# Fitting a minibinder to an SH3 domain-containing protein

The target is an SH3 domain-containing protein from Actinomycetes, possibly a single domain of it. The binder is a helical miniprotein of 93 residues.

Target sequence: MTLLGPAGSAQAAASDCEGGRNGFIDISDNAYDTAARQVTLWSEGINISVQYGNIRGVQRGWALIAGDVQPGNQVWLDWTRDGGRTWIQCGPFTSRGGENKTSAAQRTSTDANWKFRACGSTRSGIHCTDPWW

Starting binder: RPSSTRSLANRLVNLMRSLVLMLGGSSEARRFLREFKRLRRASSSAEYRKFYRQAEQFFKKASRSATPSQKKSIAKFRRNASRLFKRLIAAAQ

Structure prediction before any mutation:
């Protein structure tokens, strides 16, 4: 049993949403549609959001970090299917700066236990959308 | 050097997208952003100055309807945008 898995190995290789894992679809880092939830870091000019829209014919959600994104800033999507008892983390994905960054996208559901939040890491720390969507 | 102007243009588009999203993403703001994205395809100083003018008009309009707290934050976006535009225009000369 790996402890809190070696952070580099688990996070870098074990993004639970790459390569079609867990039903995720890869999307463009320029993707945006409708912000279901968002947090704004006004002093940094950064916005972190849970986005949703039609991706390949299906309504899907994803995380977006946008604005004056700096090198090393990160974004990820947390997804629960059981009302927050367990979570799948899609990411983190690291920006080289000067560009937005997205997670992969996962279908939405009317199930009240099926929720998302978007998180980002910036110079001021980790920031997540709240409440879950 | 095309990579530096491309990078600056991308940063400007991303900055304006963030502002549009923070202001609620109205249809009017989305129309502005759609046109503003063409900055990525621009290459001349004259073109860059045109987009700079468009951004300034947007900041003015956004500020008119903003709360005092939002006006302060919009001003920060405007300063960042102005800095990037000045660099972009200088790189095109």
């Amino acid at each position: 049993m790996t402890l809190l898995g070696p952070a580099g190995s688990a996070q870098a290789a074990a993004s639970d949403c790459e390569g079609g894992r867990n039903g995720f679809i890869d999307i463009s880092d320029n993707a945006y549609d409708t912000a279901a939830r968002q947090v704004t870091l006004w002093s940094e000019g950064i916005n972190i959001s849970v986005q949703y829209g039609n991706i390949r014919g299906v309504q899907r959600g994803w995380a977006l970090i946008a604005g004056d994104v700096q090198p090393g800033n990160q974004v990820w999507l947390d997804w629960t299917r059981d009302g927050g008892r367990t979570w799948i983390q899609c990411g983190p994905f690291t920006s080289r700066g000067g560009e937005n960054k997205t997670s992969a996208a996962q279908r939405t559901s009317t199930d009240a236990n099926w929720k998302f939040r978007a998180c980002g890491s910036t110079r001021s720390g980790i920031h997540c959308t709240d409440p879950w969507w | 050097r095309p990579s530096s102007t491309r990078s600056l243009a991308n940063r400007l588009v991303n900055l304006m997208r963030s502002l549009v999203l923070m202001l609620g993403g109205s249809s009017e703001a989305r129309r502005f952003l759609r046109e503003f994205k063409r900055l990525r395809r621009a290459s001349s100083s004259a073109e860059y100055r045109k987009f700079y003018r468009q951004a300034e008009q947007f900041f003015k309009k956004a500020s008119r309807s903003a709360t005092p707290s939002q006006k302060k934050s919009i001003a920060k976006f405007r300063r960042n945008a102005s800095r990037l535009f000045k660099r972009l225009i200088a790189a095109a000369q």

The site spans several strands, a helical turn bearing W42, and loops carrying Y32, D68 and G98. The binder initially meets it with helices 1, 2 and 4. All structures and effects on binding here are a model's plausible guesses, and none is measured.

## M22→A + S73→I

Binder M22, in helix 1, rests against target T40 and W42, and S73, in helix 4, also meets W42. Which is predicted to bind more strongly, M22→A + S73→I or the starting design?

The starting design. The variant has no reliable pose. Alanine may leave W42 underpacked, or isoleucine may crowd it, but the two effects cannot be separated.

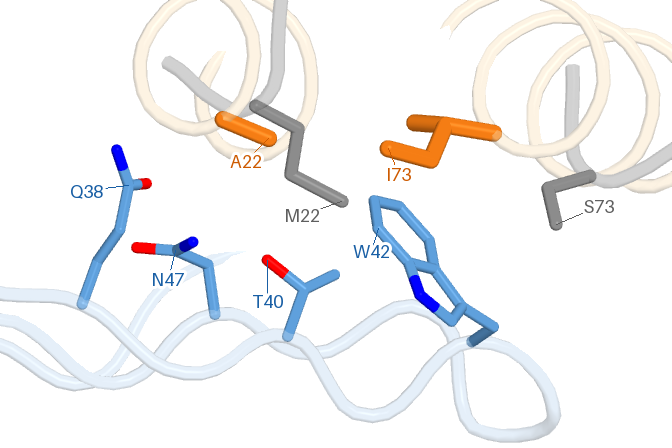
M22→A + S73→I near target T40, W42 and N47, with old side chains gray, new ones orange and target residues blue. Throughout, dashed lines are the polar contacts of just the one model drawn; the description keeps to bonds found in a majority of the models.

## K37→G

Binder K37, in helix 2, only grazes target Y32. Is the predicted effect of K37→G on affinity positive, negative or null?

Negative, and the model cannot place the binder with confidence. So faint a contact hardly explains this. Glycine may instead loosen the helix.

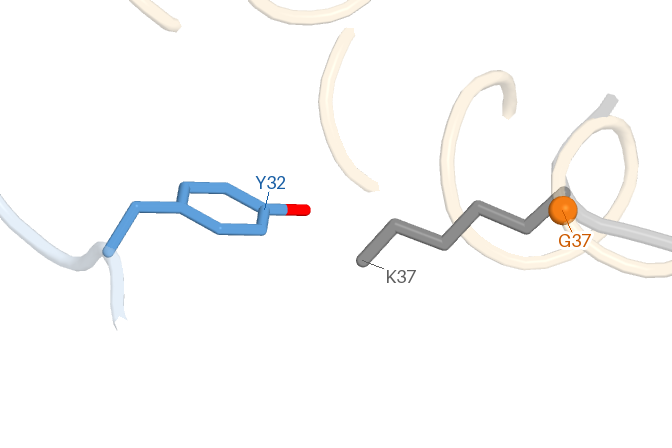
K37→G beside target Y32.

## L21→S

Binder L21, in helix 1, lies against target Y32. How does L21→S affect the computed favourability of binding?

It goes down, with no trustworthy pose. A small polar serine probably cannot cover the tyrosine ring as leucine does.

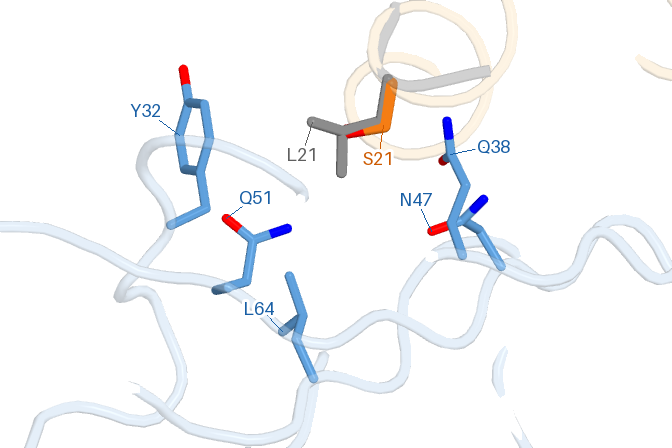
L21→S, overlaid on the earlier pose, near target Y32, Q38 and N47.

## S18→G

Binder S18, in helix 1, brushes target G45, I46, N47, A66 and G67. Is S18→G expected to make the binder engage more strongly?

Yes, far more strongly, and this becomes the best design so far. G18 still skims N47, A66 and G67, while binder L21 gains contact with target N47 and binder L23 with target W42. Removing the side chain probably lets the helix settle closer.

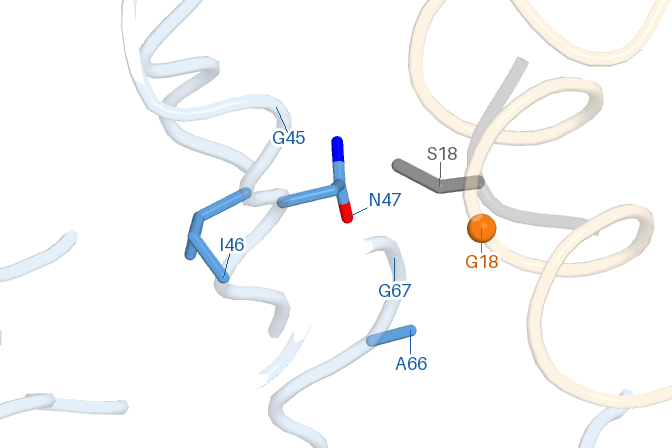
S18→G facing target G45, I46, N47, A66 and G67.

## L21→F

Binder L21 now touches both Y32 and N47 of the target. Which should bind more strongly, L21→F or the best design so far?

The best design so far, by a wide predicted margin. The variant yields no dependable pose, so contacts cannot show why the ring fares poorly in this setting.

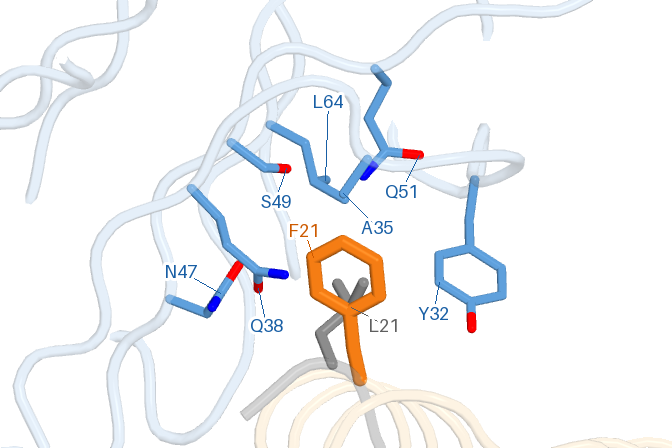
L21→F among target Y32, A35, N47 and Q51.

## R17→T

Binder R17, in helix 1, leans on target N30 and Y32. What does R17→T do to predicted affinity?

It raises it, and T17 is carried forward. Threonine keeps the Y32 contact and gives up N30. A compact side chain may fit this close approach more easily than a long, flexible, charged one.

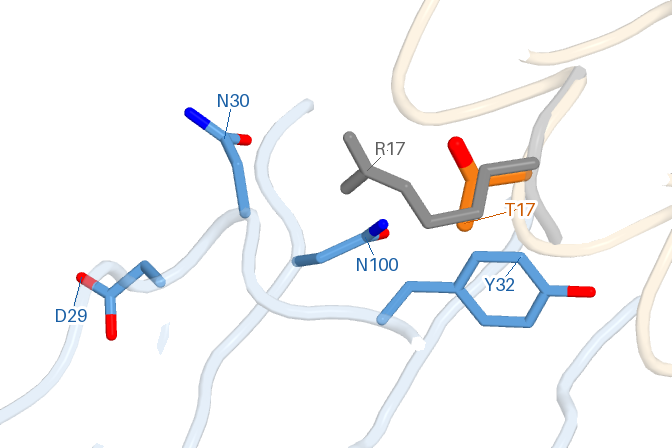
R17→T near target N30, Y32 and N100.

## K76→R

Binder K76, in helix 4, makes only passing contact with target D68. Does K76→R make modelled binding more or less favourable?

It is essentially unaffected, so K76 stays. Arginine hydrogen-bonds to the backbone of target S43, but such a bond may only replace one made with water.

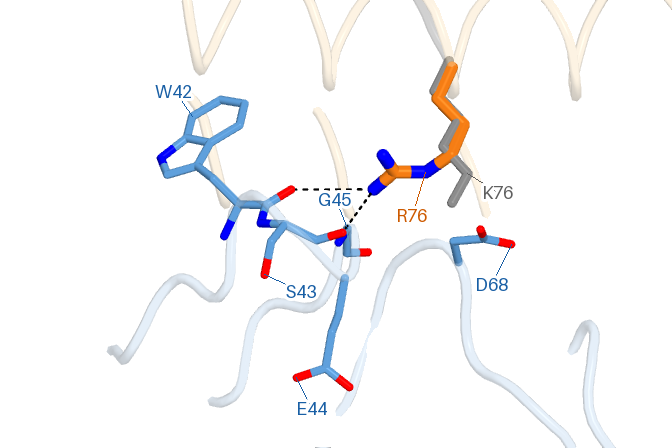
K76→R near target S43 and D68.

## R30→K

Binder R30, in helix 2, lightly touches target Y32 and D33. Is R30→K predicted to tighten the hold?

No, it looks about as strong, and R30 remains. Lysine just grazes Y32. Both residues are positive, and neither seems to bear much load.

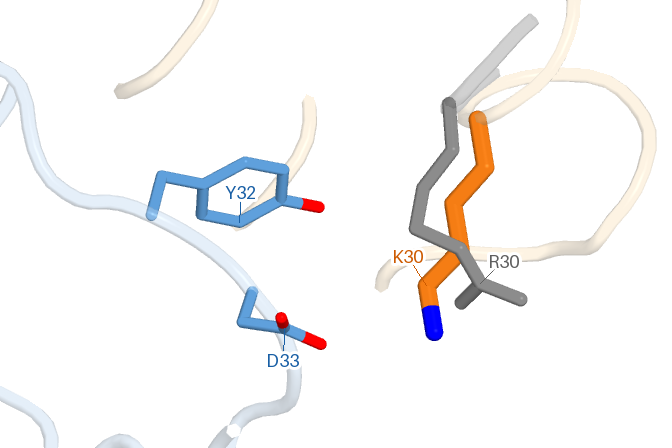
R30→K beside target Y32 and D33.

## N14→S + S69→Q

Binder N14, in helix 1, sits against target N100, while S69, in helix 4, has no lasting target contact. How does N14→S + S69→Q rank against the best design so far?

The variant is predicted to be stronger, and both substitutions are kept. S14 hydrogen-bonds to the backbones of target G67 and N100 and to the N100 side chain, and touches E99. Binder T17 reaches target A66, and binder K37 bonds to the backbone of target N30, though some contacts around target W42 fade.

A short hydroxyl side chain plausibly suits the exposed backbone of these loops. Q69 still finds no steady partner, but neither substitution is tested alone.

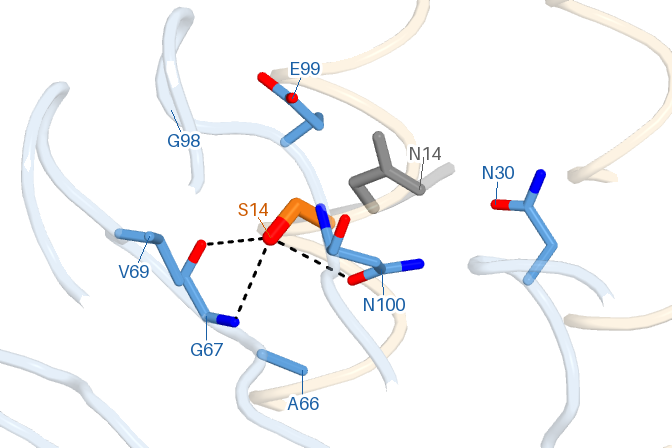
N14→S among target G67, E99 and N100.

## T17→D + L21→V

Binder T17 rests on target A66, and L21 on target Y32 and N47. Which way does T17→D + L21→V move predicted affinity?

Sharply down, leaving no credible pose. Aspartate may be costly to bury beside A66, and valine may be too short to reach its neighbours. Either could be responsible.

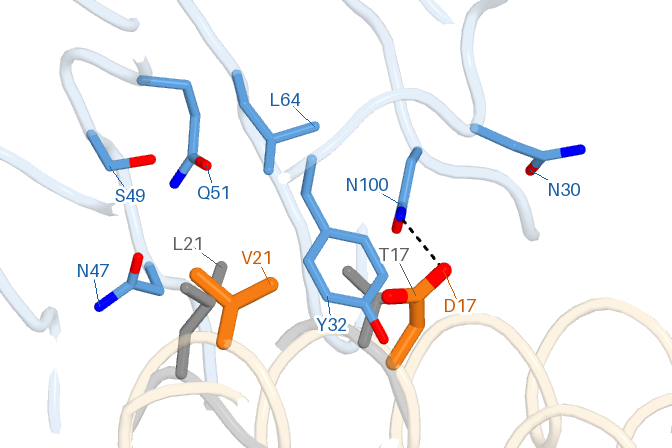
T17→D + L21→V near target Y32, N47 and N100.

## N10→S + R11→E

In helix 1, binder N10 skims target E99, and R11 lies along target G97 and G98. What happens to the computed favourability of binding with N10→S + R11→E?

It falls. S10 remains marginal, and E11 makes a backbone hydrogen bond with G98 but brings negative charge near target D68. Binder N80 also loses its bond to D68. Repulsion is a likely cause, although the pair hides each substitution's share.

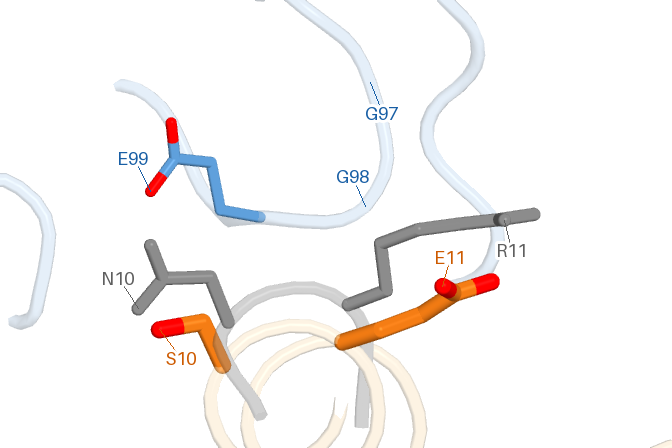
N10→S + R11→E beside target G97, G98 and E99.

## L15→Y

Binder L15, in helix 1, packs against target D68 and shares a backbone hydrogen bond with target G67. Should L15→Y strengthen the modelled interaction?

No, it is much weaker. Tyrosine touches G67 and D68, but that backbone bond disappears, as do the bonds from binder S14 to the backbones of target G67 and N100. The ring probably pushes the helix off these loops.

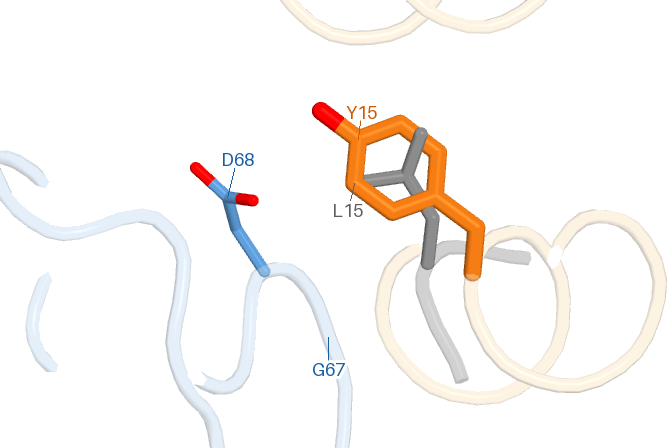
L15→Y against target G67 and D68.

## L15→N

With binder L15 again in place against target G67 and D68, which is predicted to bind better, L15→N or the best design so far?

The best design so far. Asparagine bonds to the G67 backbone, but the packing on D68 goes, along with the bond from the binder's S14 side chain to G67. New polar contacts elsewhere, including a salt bridge from binder K76 to D68, do not compensate. Leucine's shape and nonpolar surface seem to matter more.

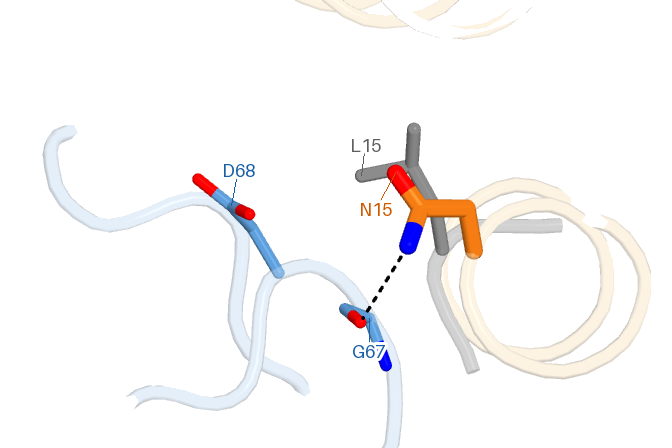
L15→N against target G67 and D68.

## M22→E + L33→F

Binder M22 covers target T40, W42 and G45, and binder L33, in helix 2, meets target Y32. Does M22→E + L33→F help, harm or leave predicted affinity alone?

It harms it greatly. F33 still meets Y32, but E22 retains only T40. A carboxylate is probably a poor substitute for methionine against tryptophan, though F33 may contribute to the loss.

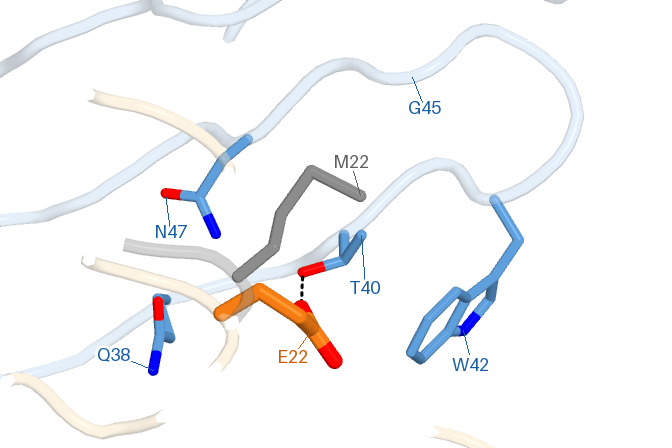
M22→E near target T40, W42 and G45.

## G18→Q + S73→W

Binder G18 sits lightly over target N47, A66 and G67, and S73 touches target W42. How does computed binding respond to G18→Q + S73→W?

It becomes far less favourable, and the pose shifts. Q18 reaches target G67 and the G98 backbone, while W73 bonds to the W42 backbone and touches target E44, G45 and D68. Binder S14, however, loses its hold on G67 and E99. The added bulk at one or both positions probably displaces the binder.

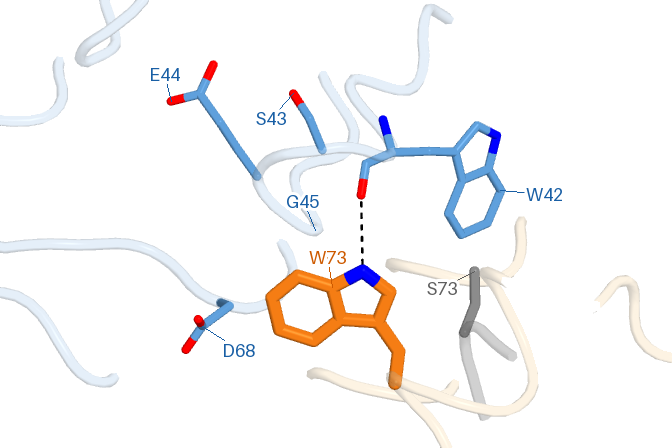
S73→W near target W42, E44, G45 and D68.

## L21→I

Binder L21 lies against target Y32 and N47. Will L21→I give stronger binding in the model?

No, about the same, so leucine stays. Isoleucine keeps both contacts, with small gains and losses nearby. Its similar size and nonpolar character presumably do the same job.

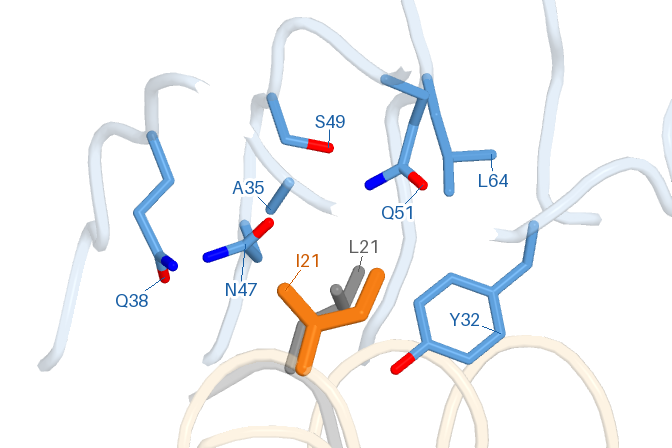
L21→I near target Y32 and N47.

## L15→H + L21→M

Binder L15 meets target G67 and D68, and L21 meets target Y32 and N47. Does the model favour L15→H + L21→M or the best design so far?

The best design so far, by a long way. M21 keeps leucine's contacts, and its backbone bonds to target Q38. H15 touches D68 but loses the backbone bond with G67. The other results at position 15 make histidine the likelier cause, without proving it.

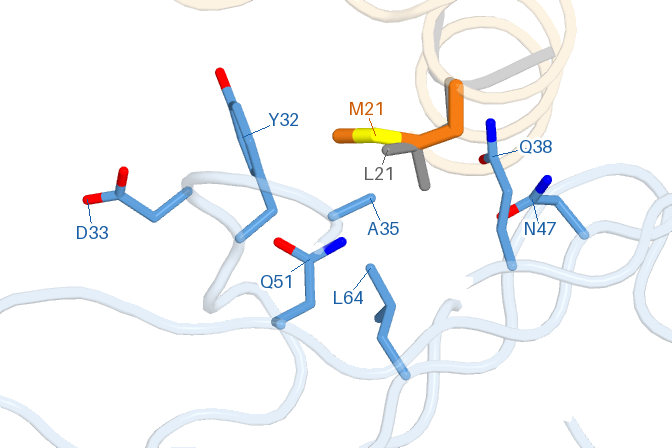
L21→M near target Y32, Q38 and N47.

## L21→Y + Q70→E

Binder L21 touches target Y32 and N47, while Q70, in helix 4, has no consistent partner. Is the predicted effect of L21→Y + Q70→E positive, negative or null?

Positive, and both are carried forward. Y21 spreads across target Y32, A35, N47 and Q51. Its hydroxyl bonds to the backbone of target D33, and its own backbone to target Q38. E70 now lies against target W42. The broad ring plausibly fills the space better, but either substitution could supply the gain.

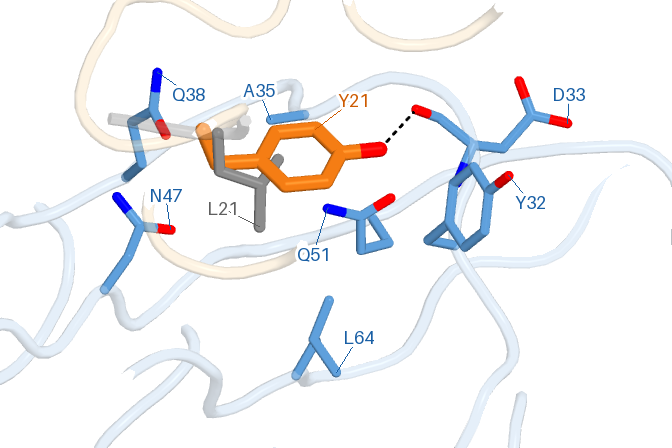
L21→Y among target Y32, D33, A35, Q38, N47 and Q51.

## Y21→F

Binder Y21 packs among target Y32, A35, N47 and Q51 and hydrogen-bonds with D33 and Q38. How does Y21→F affect the computed favourability of binding?

It barely changes, and Y21 is retained. Phenylalanine keeps everything except the D33 bond, so the hydroxyl appears dispensable. The same residue fared far worse before positions 14, 17, 69 and 70 changed, which suggests that the ring's fit depends on the rest of the interface.

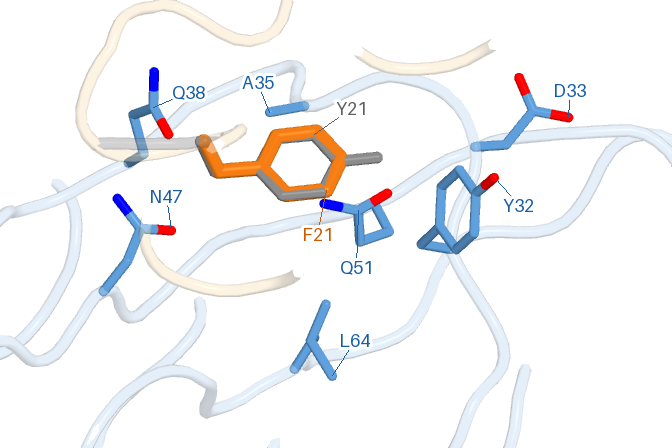
Y21→F among target Y32, D33, A35, Q38, N47 and Q51.

## What does this target want from a binder?

The best design overall carries N14→S + R17→T + S18→G + L21→Y + S69→Q + Q70→E. It is predicted to bind far better than the starting design, with a confidently modelled interface.

Final binder: RPSSTRSLANRLVSLMTGLVYMLGGSSEARRFLREFKRLRRASSSAEYRKFYRQAEQFFKKASRSATPQEKKSIAKFRRNASRLFKRLIAAAQ

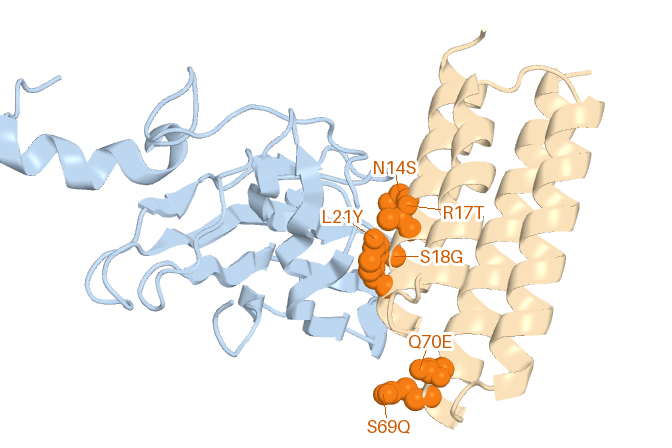
The final complex, with the target pale blue, the binder pale orange and side chains that differ from the start as orange spheres.

The predictions favour a close fit along binder helix 1. Glycine at 18 gives the clearest single gain, threonine suits 17, and serine at 14 bonds to the target's G67 and N100 loops. Leucine is preferred at 15, and arginine at 11 forms a salt bridge with target D68.

Larger side chains flank this small patch. Binder position 21 needs substantial nonpolar surface against target Y32 and N47: leucine and isoleucine are comparable, as are tyrosine and phenylalanine in the final setting. Binder M22 covers target W42, helped by Q69, E70 and S73, while binder L33 and K37 border target Y32.

The predictions argue against serine at 21, glycine at 37, and tyrosine or asparagine at 15. Evidence from paired substitutions also counts, less firmly, against acids at 11, 17 or 22, alanine at 22, and bulk at 18 or 73. Exchanging lysine and arginine at 30 or 76 makes little predicted difference, and an extra hydrogen bond alone is no assurance of a gain.